Mutating an antibody Fv against a Comamonadaceae polyketide cyclase

The target, a polyketide cyclase from Comamonadaceae or one domain of it: MHTFSTSIDIAQPVERAWSVMIDVDHWHEWTPSITSVRRLGGQPLAVGSRVLIRQPMFPPALWAVSALVPGERFSWVSVAPGLRVTGHHDVVPISGGSRATLGIEIDGLCGGLWARLTRAISERYLGYEAQGLKARAGDGAYRHGGLPRSPHR

The starting antibody Fv: VH: QVQLQESGPGLVKPSETLSLTCTVSGGSVSSNFWSWIRQPPGKGLEWIGYIHSFFGIDYNPSLKSRVTISVDTAKNQFSLNLNSVTAADTAVYYCARLLELDLSRNYVYLYMDVWGQGTPVTVSS VL: DIVMTQSPLSLPVTPGEPASMSCRSSQSLLLSDGNNYLDWYLQKPGQSPQLLIYLGSNRASGVSDRFSGSGSGTNFTLKISRVEAEDVGVYYCMQNYQGPLTFGPGTKVDIK

This is the structural model for those sequences.
Amino acid sequence: MHTFSTSIDIAQPVERAWSVMIDVDHWHEWTPSITSVRRLGGQPLAVGSRVLIRQPMFPPALWAVSALVPGERFSWVSVAPGLRVTGHHDVVPISGGSRATLGIEIDGLCGGLWARLTRAISERYLGYEAQGLKARAGDGAYRHGGLPRSPHR
Amino acid sequence: QVQLQESGPGLVKPSETLSLTCTVSGGSVSSNFWSWIRQPPGKGLEWIGYIHSFFGIDYNPSLKSRVTISVDTAKNQFSLNLNSVTAADTAVYYCARLLELDLSRNYVYLYMDVWGQGTPVTVSS
Amino acid sequence: DIVMTQSPLSLPVTPGEPASMSCRSSQSLLLSDGNNYLDWYLQKPGQSPQLLIYLGSNRASGVSDRFSGSGSGTNFTLKISRVEAEDVGVYYCMQNYQGPLTFGPGTKVDIK
Repeated sequence: MHTFSTSIDIAQPVERAWSVMIDVDHWHEWTPSITSVRRLGGQPLAVGSRVLIRQPMFPPALWAVSALVPGERFSWVSVAPGLRVTGHHDVVPISGGSRATLGIEIDGLCGGLWARLTRAISERYLGYEAQGLKARAGDGAYRHGGLPRSPHR
Repeated sequence: QVQLQESGPGLVKPSETLSLTCTVSGGSVSSNFWSWIRQPPGKGLEWIGYIHSFFGIDYNPSLKSRVTISVDTAKNQFSLNLNSVTAADTAVYYCARLLELDLSRNYVYLYMDVWGQGTPVTVSS
Repeated sequence: DIVMTQSPLSLPVTPGEPASMSCRSSQSLLLSDGNNYLDWYLQKPGQSPQLLIYLGSNRASGVSDRFSGSGSGTNFTLKISRVEAEDVGVYYCMQNYQGPLTFGPGTKVDIK
């Protein structure tokens, strides 16, 4: 089993950070690591929800929510032959705001090879997700060079 | 049109692995999600899981520790392996195609529109 | 898991007359855009299941217009406007709102 994770402190209440984190249908709006999100099931996100995600440099993937504690955390799993990837997403209150932690676990017979091949990209994408979450929650305007920006007022 | 045919041994010994194959004709195994379903004698239907060649797999949590579903694009087939079988795994096993329907920009529906004929499997000494 | 229940479990019918059966889910299957994530299947004696209705009310290709699905949320109905002898079998509902996909126990339709 191989893991990658990152944490980021957000000067916003945990409720605001959570509301951004759980809104998976709009993740493509604030993280450059996600091209599209499509749901196979109804709302709100719950254990058993299915989501199709496309990411640059990765194969598109089906993710199934495996655990969800409202206001605190959710996890989802992507399974392929010989490979299982679990995404972890949590927020906790801290002095002055909240701390978000984003992580992945890579498992299965092919897990070591996949983790080795994708380490740099996985760590970069977790970083994008953490920074995007902080910016979207309102701790500051997030701008990154990969996204088109309307001159909208 | 798409047709599905299950194949595999009809008798499996307890503790061994049940292995089944579904052959797809009239379409490409790479084009859809594909499902396995089973029906114990005299009982209802139980979903086992589904697979797409590049989106991946979703398993019924009740079986996920013992089940593997895979695709063989060269043979235009998808397969089911169920480990450590017991008498409780005796059933007719079906394969099915999941057809995709775009509901909106953010939602896709999958429904099982074509089923195979089913193959009976007995787990017995 | 979403639990599906069906009533009646056994439904004797007379050819030429209408028939109706119900399916209930332990939670709503209705998406905010108006779609119900529920399908109906018929399994005739000795055959594999065949799709009748998807998304609550849409007839699958080749299915007679004698079959109709209705209902919303947690309560769904399958109706046969005029029963024919070949309609005998077990009718299953299935939810596709969230995993695992789950079937009801079936309504067995038989000729009286």

Binder residues are marked HC (heavy chain) or LC (light chain) and numbered sequentially along each chain; unmarked residues are the target's. All structures and binding changes here are computed, not measured.

The site spans several strands and their adjoining loops. CDR-H3 runs along R38, R39 and L40, CDR-H2 covers R50 and a nonpolar patch including L52, P60, L62 and V79, and the light chain meets the stretch from G41 to G48.

We begin with HC I57->L in CDR-H2. The isoleucine rests against V79 and A80 and shares a backbone hydrogen bond with V79. Judged against the starting design, the mutant's predicted hold is probably looser. Leucine keeps the V79 contacts but loses A80, so its different branching may fit less well.

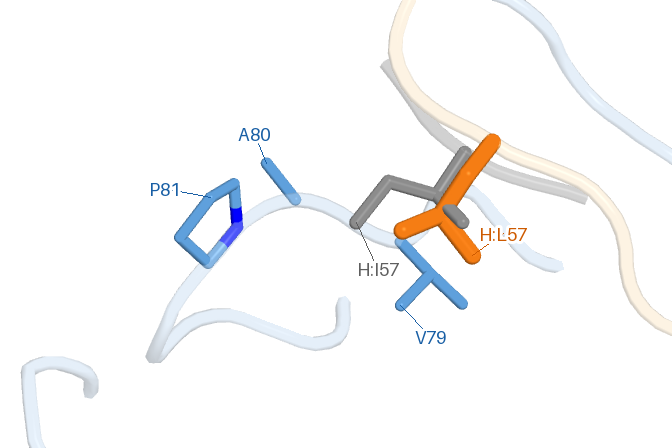
HC I57->L beside target V79, A80 and P81, with the old side chain gray, the new one orange and target residues blue. Dashes in these pictures mark polar contacts in a single prediction; the description keeps to bonds found in a majority of the models.

The next mutant combines HC F33->P, HC Y50->G and LC Y97->D. The heavy-chain aromatics graze L62 and its neighbors, while LC Y97 lies against G42 and hydrogen-bonds to the Q43 backbone. The modelled interaction is far weaker than the starting design's. No reliable pose emerges; removing three rings could undermine both the interface and the loops, and no single mutation can be blamed.

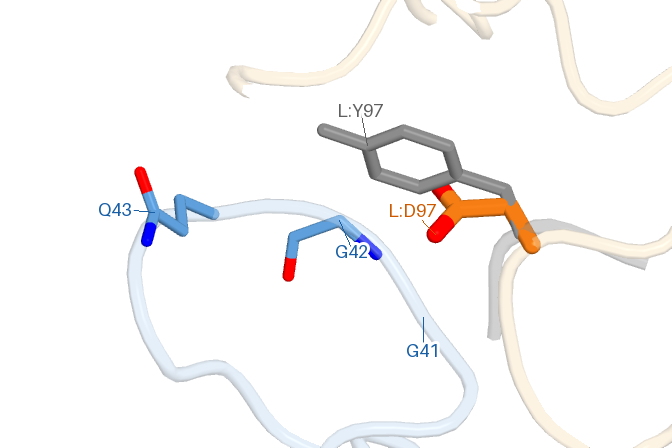
LC Y97->D, overlaid on the earlier pose, near target G41, G42 and Q43.

LC Y37->F removes the hydroxyl from a CDR-L1 ring that sits against G41. The predicted effect is a tighter hold, making this the best design so far. The ring stays on G41, HC F55 gains R54 and LC Y97 settles against Q43, although LC L31 loses its packing with G42. Perhaps the hydroxyl was costly to bury there.

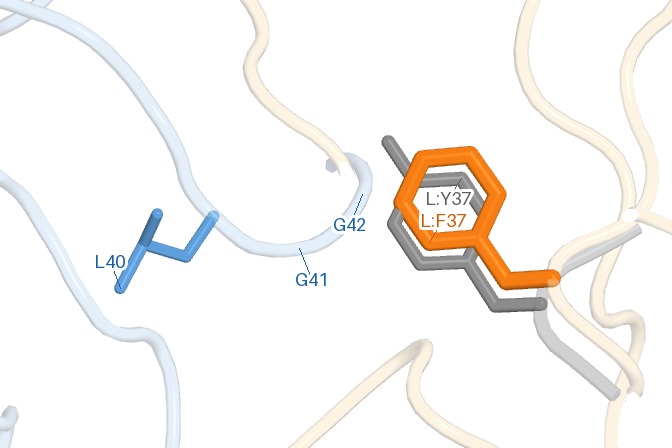
LC Y37->F beside target L40, G41 and G42.

On that background come HC F55->D, LC N96->S and LC L101->I. HC F55 nestles among L52, R54, P60 and A61 and makes a backbone hydrogen bond with L62; LC N96 hydrogen-bonds to R50, which LC L101 only brushes. Against the best design so far, the predicted hold is far looser. All three replacements make little or no contact, and HC I57 loses V79. New salt bridges to R38 and R50 do not compensate, plausibly because a charge now faces a largely nonpolar patch and the LC N96 bonds are gone.

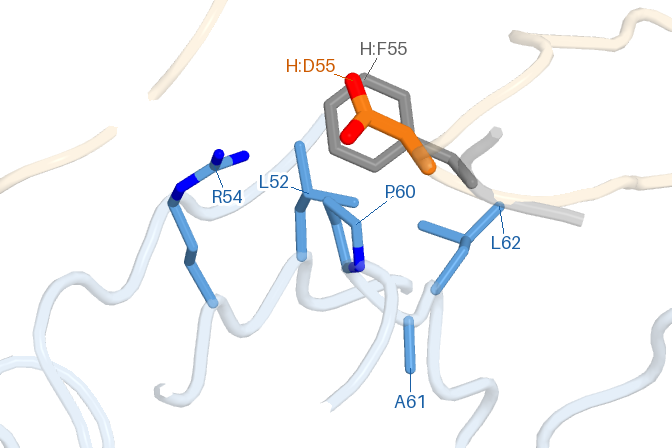
HC F55->D among target L52, R54, P60, A61 and L62.

HC I57->W puts a large ring where isoleucine meets V79 and A80. The computed interaction is far weaker than that of the best design so far. Tryptophan reaches P81 too, but the V79 backbone bond disappears and the pose shifts, costing hydrogen bonds to R38 and R50. In this setting, the bulk seems to displace the binder.

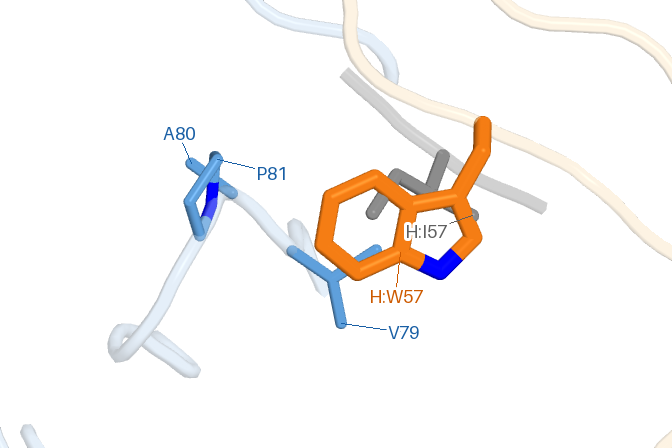
HC I57->W beside target V79, A80 and P81.

LC Q98->E changes a CDR-L3 glutamine that touches G48 and hydrogen-bonds to the V47 backbone. The modelled hold loosens. Glutamate only skims the surface, and HC S104 and HC R105 lose their bonds to R38. Unlike the amide, a carboxylate cannot donate a hydrogen bond, which may matter more than having R50 nearby.

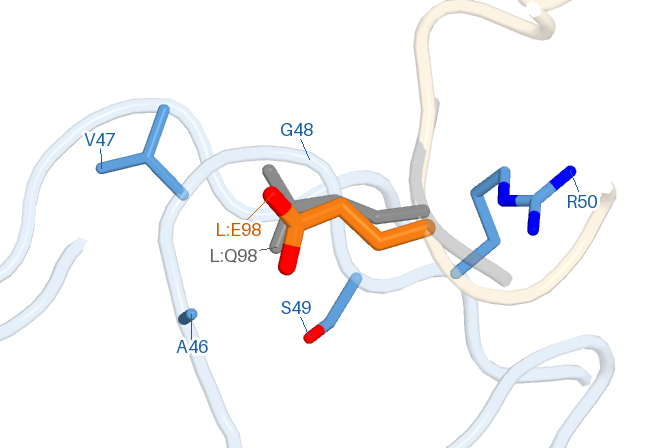
LC Q98->E near target A46, V47, G48, S49 and R50.

HC F54->S, HC I57->W and HC D58->F arrive together in CDR-H2. The old residues respectively graze P60, engage V79 and A80, and lie against R50. The predicted hold is firmer, and this becomes the best design so far. HC S54 still grazes P60, HC W57 reaches P81, and HC F58 covers both R50 and A64. HC N106 and HC Y107 gain hydrogen bonds to D25, while HC F55 loses R54 and HC S104 loses R38. An aromatic face suits arginine's flat guanidinium, so HC F58 is a plausible contributor, but it is not isolated. Since tryptophan alone fared badly, its effect either depends on its neighbors or is outweighed.

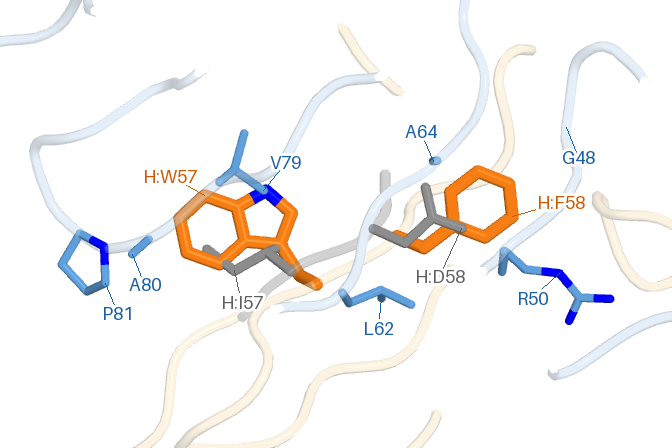
HC I57->W and HC D58->F near target R50, A64, V79, A80 and P81.

Building on that, we have HC F55->D, LC F37->Q and LC G99->I. The rings cover the patch around P60 and the G41 backbone respectively, and the glycine sits lightly by G48 and R50. The modelled interaction is far weaker. The complex cannot be placed with confidence; two rings turned polar and crowding at the glycine are all possible causes.

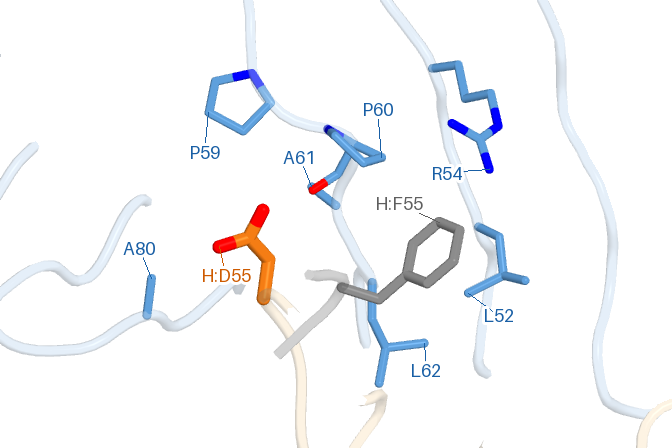
HC F55->D, overlaid on the earlier pose, near target L52, R54, P60, A61 and L62.

Another mutant carries HC Y50->Q, LC F37->Y and LC Y97->E. HC Y50 hydrogen-bonds to R50, LC F37 touches G41, and LC Y97 grips G42 and Q43 through packing and hydrogen bonds. The predicted hold is much looser, with no dependable pose. Restoring the LC Y37 hydroxyl undoes an earlier gain, but the starting design tolerated it, so I suspect the two lost tyrosines more.

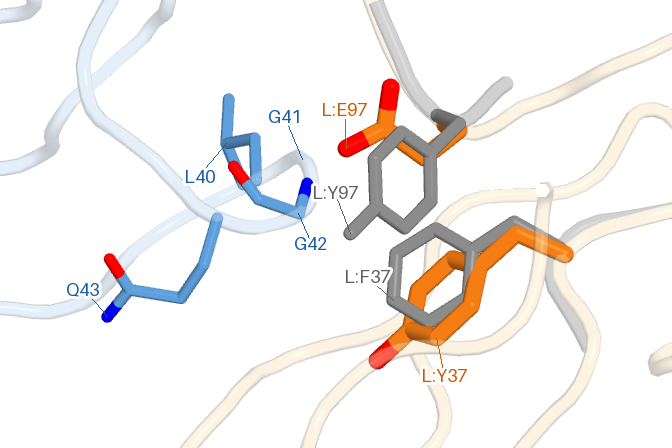
LC Y97->E and LC F37->Y, overlaid on the earlier pose, near target L40, G41, G42 and Q43.

HC F33->L, HC G56->E and LC L31->I alter residues with only glancing contacts, the first two around L62 and the third at G42 and Q43. Against the best design so far, the computed hold is far looser. The pose is uncertain, and such slight contacts do not explain why; the glycine may be needed for the shape of CDR-H2.

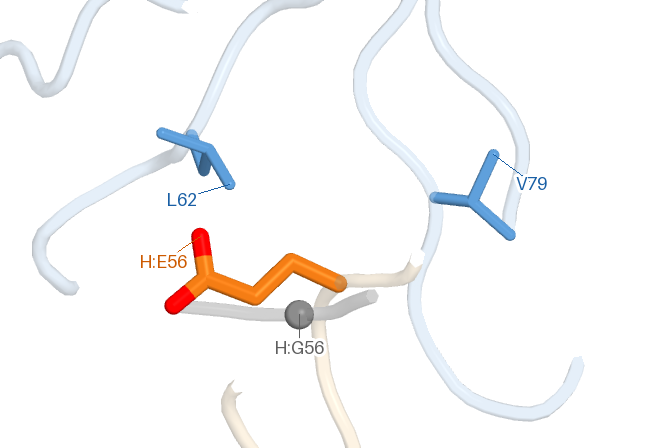
HC G56->E beside target L62 and V79.

Next are HC S54->L, HC N106->H and HC Y107->Q. The serine grazes P60, the asparagine bonds to the D25 and R39 backbones, and the tyrosine engages D25, R39 and Q43. The predicted interaction roughly matches that of the best design so far, which we keep. Leucine now leans on P60, histidine adds a bond to the V37 backbone, and glutamine bonds to R39 and G41 but gives up D25 and Q43. The gains and losses may simply cancel.

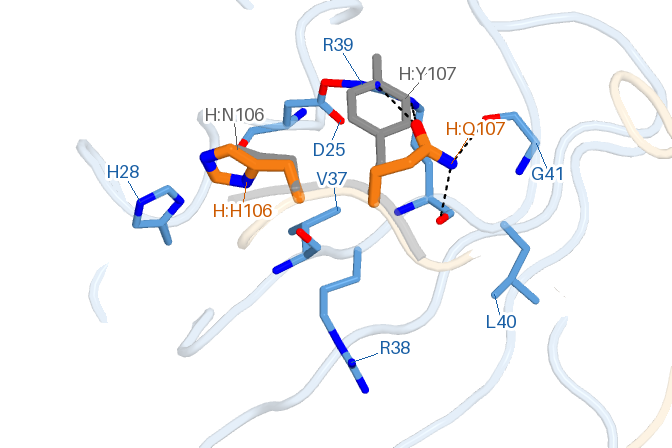
HC N106->H and HC Y107->Q near target D25, V37, R38, R39 and G41.

HC F58->W enlarges the ring over R50 and A64. The modelled hold is neither tighter nor looser, so phenylalanine stays. Tryptophan extends to G48, but the smaller ring apparently already covers what matters.

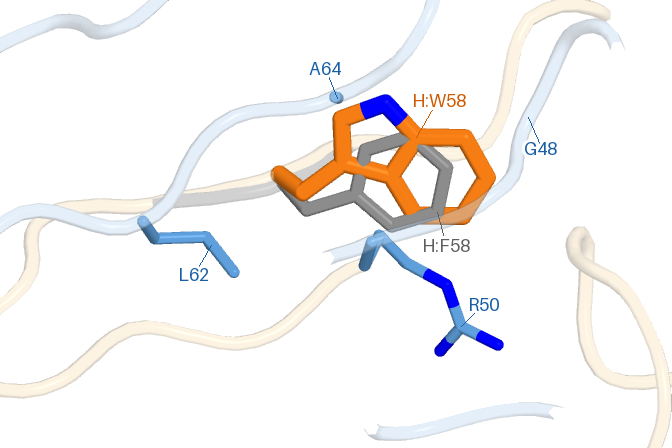
HC F58->W beside target G48, R50, L62 and A64.

HC Y50->W, HC G56->L and LC L31->V replace a hydrogen-bond partner of R50, the glycine by L62 and V79, and a leucine brushing G42 and Q43. The mutant's predicted hold is far looser than that of the best design so far. No convincing pose is found. Added bulk in CDR-H2 may be responsible, though the mutations cannot be separated.

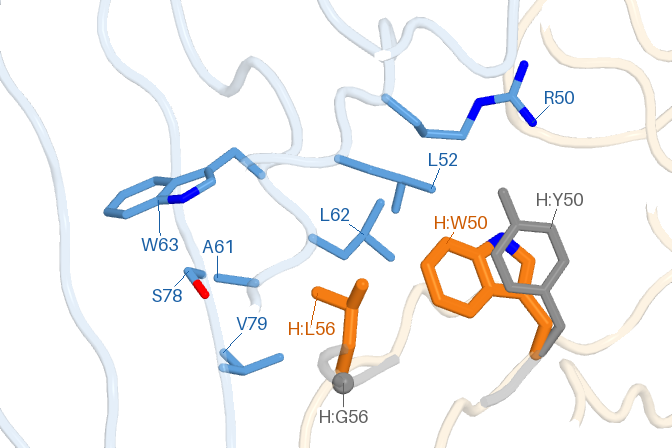
HC Y50->W and HC G56->L, overlaid on the earlier pose, near target R50, L52, L62 and V79.

Now take HC W57->I, HC L98->D and HC R105->P. The tryptophan touches V79, A80 and P81, while neither CDR-H3 residue has a lasting target contact. The computed interaction is stronger, and all three are kept. Isoleucine recovers the V79 backbone bond, and HC S104, HC P105 and HC Y107 make backbone bonds to R38, although the D25 bonds go. HC D98 stays off the target. Proline may stiffen the loop, and it removes a positive charge near R38, but the credit belongs to the set.

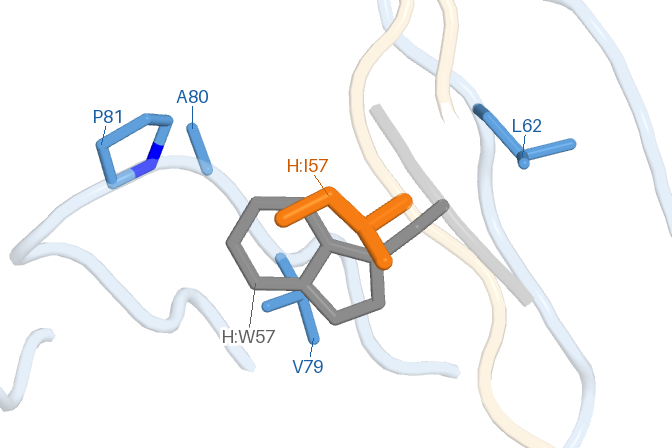
HC W57->I beside target L62, V79, A80 and P81.

This is the best design overall, with a confidently modelled interface and far better predicted binding than the start. It carries HC F54->S, HC D58->F, HC L98->D, HC R105->P and LC Y37->F.

Its sequence: VH: QVQLQESGPGLVKPSETLSLTCTVSGGSVSSNFWSWIRQPPGKGLEWIGYIHSSFGIFYNPSLKSRVTISVDTAKNQFSLNLNSVTAADTAVYYCARDLELDLSPNYVYLYMDVWGQGTPVTVSS VL: DIVMTQSPLSLPVTPGEPASMSCRSSQSLLLSDGNNFLDWYLQKPGQSPQLLIYLGSNRASGVSDRFSGSGSGTNFTLKISRVEAEDVGVYYCMQNYQGPLTFGPGTKVDIK

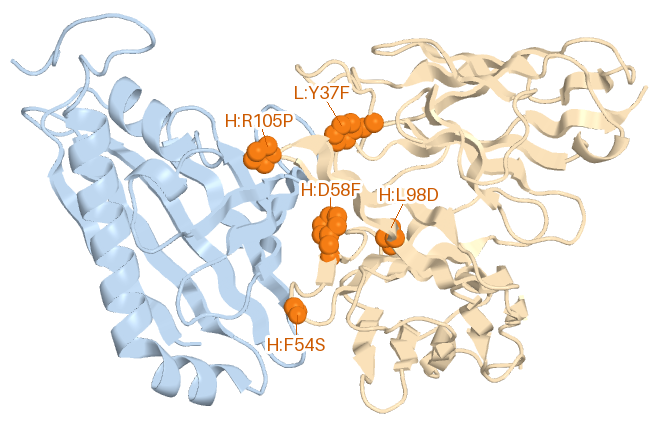
The final complex, target pale blue and binder pale orange, with side chains that differ from the start as orange spheres.

For this target, the predictions favor nonpolar CDR-H2 side chains: an aromatic at HC 55 against L52, P60 and A61, isoleucine at HC 57 with its backbone bonded to V79, and phenylalanine or tryptophan at HC 58 over R50 and A64. They favor a CDR-H3 whose backbone bonds to R38 and R39, with HC D102 pairing with R38 and HC V108 and HC L110 covering L40. On the light chain, they favor phenylalanine at LC 37 against G41, tyrosine at LC 97 along G42 and Q43, and neutral amides at LC 96 and LC 98.

They argue against glutamate at LC 98 and tryptophan introduced alone at HC 57. Acids at HC 55 or LC 97 and replacements of HC F33, HC Y50 or HC G56 also look risky, though these appear only in combinations. Despite the site's arginines, adding negative charge is no dependable route to tighter predicted binding.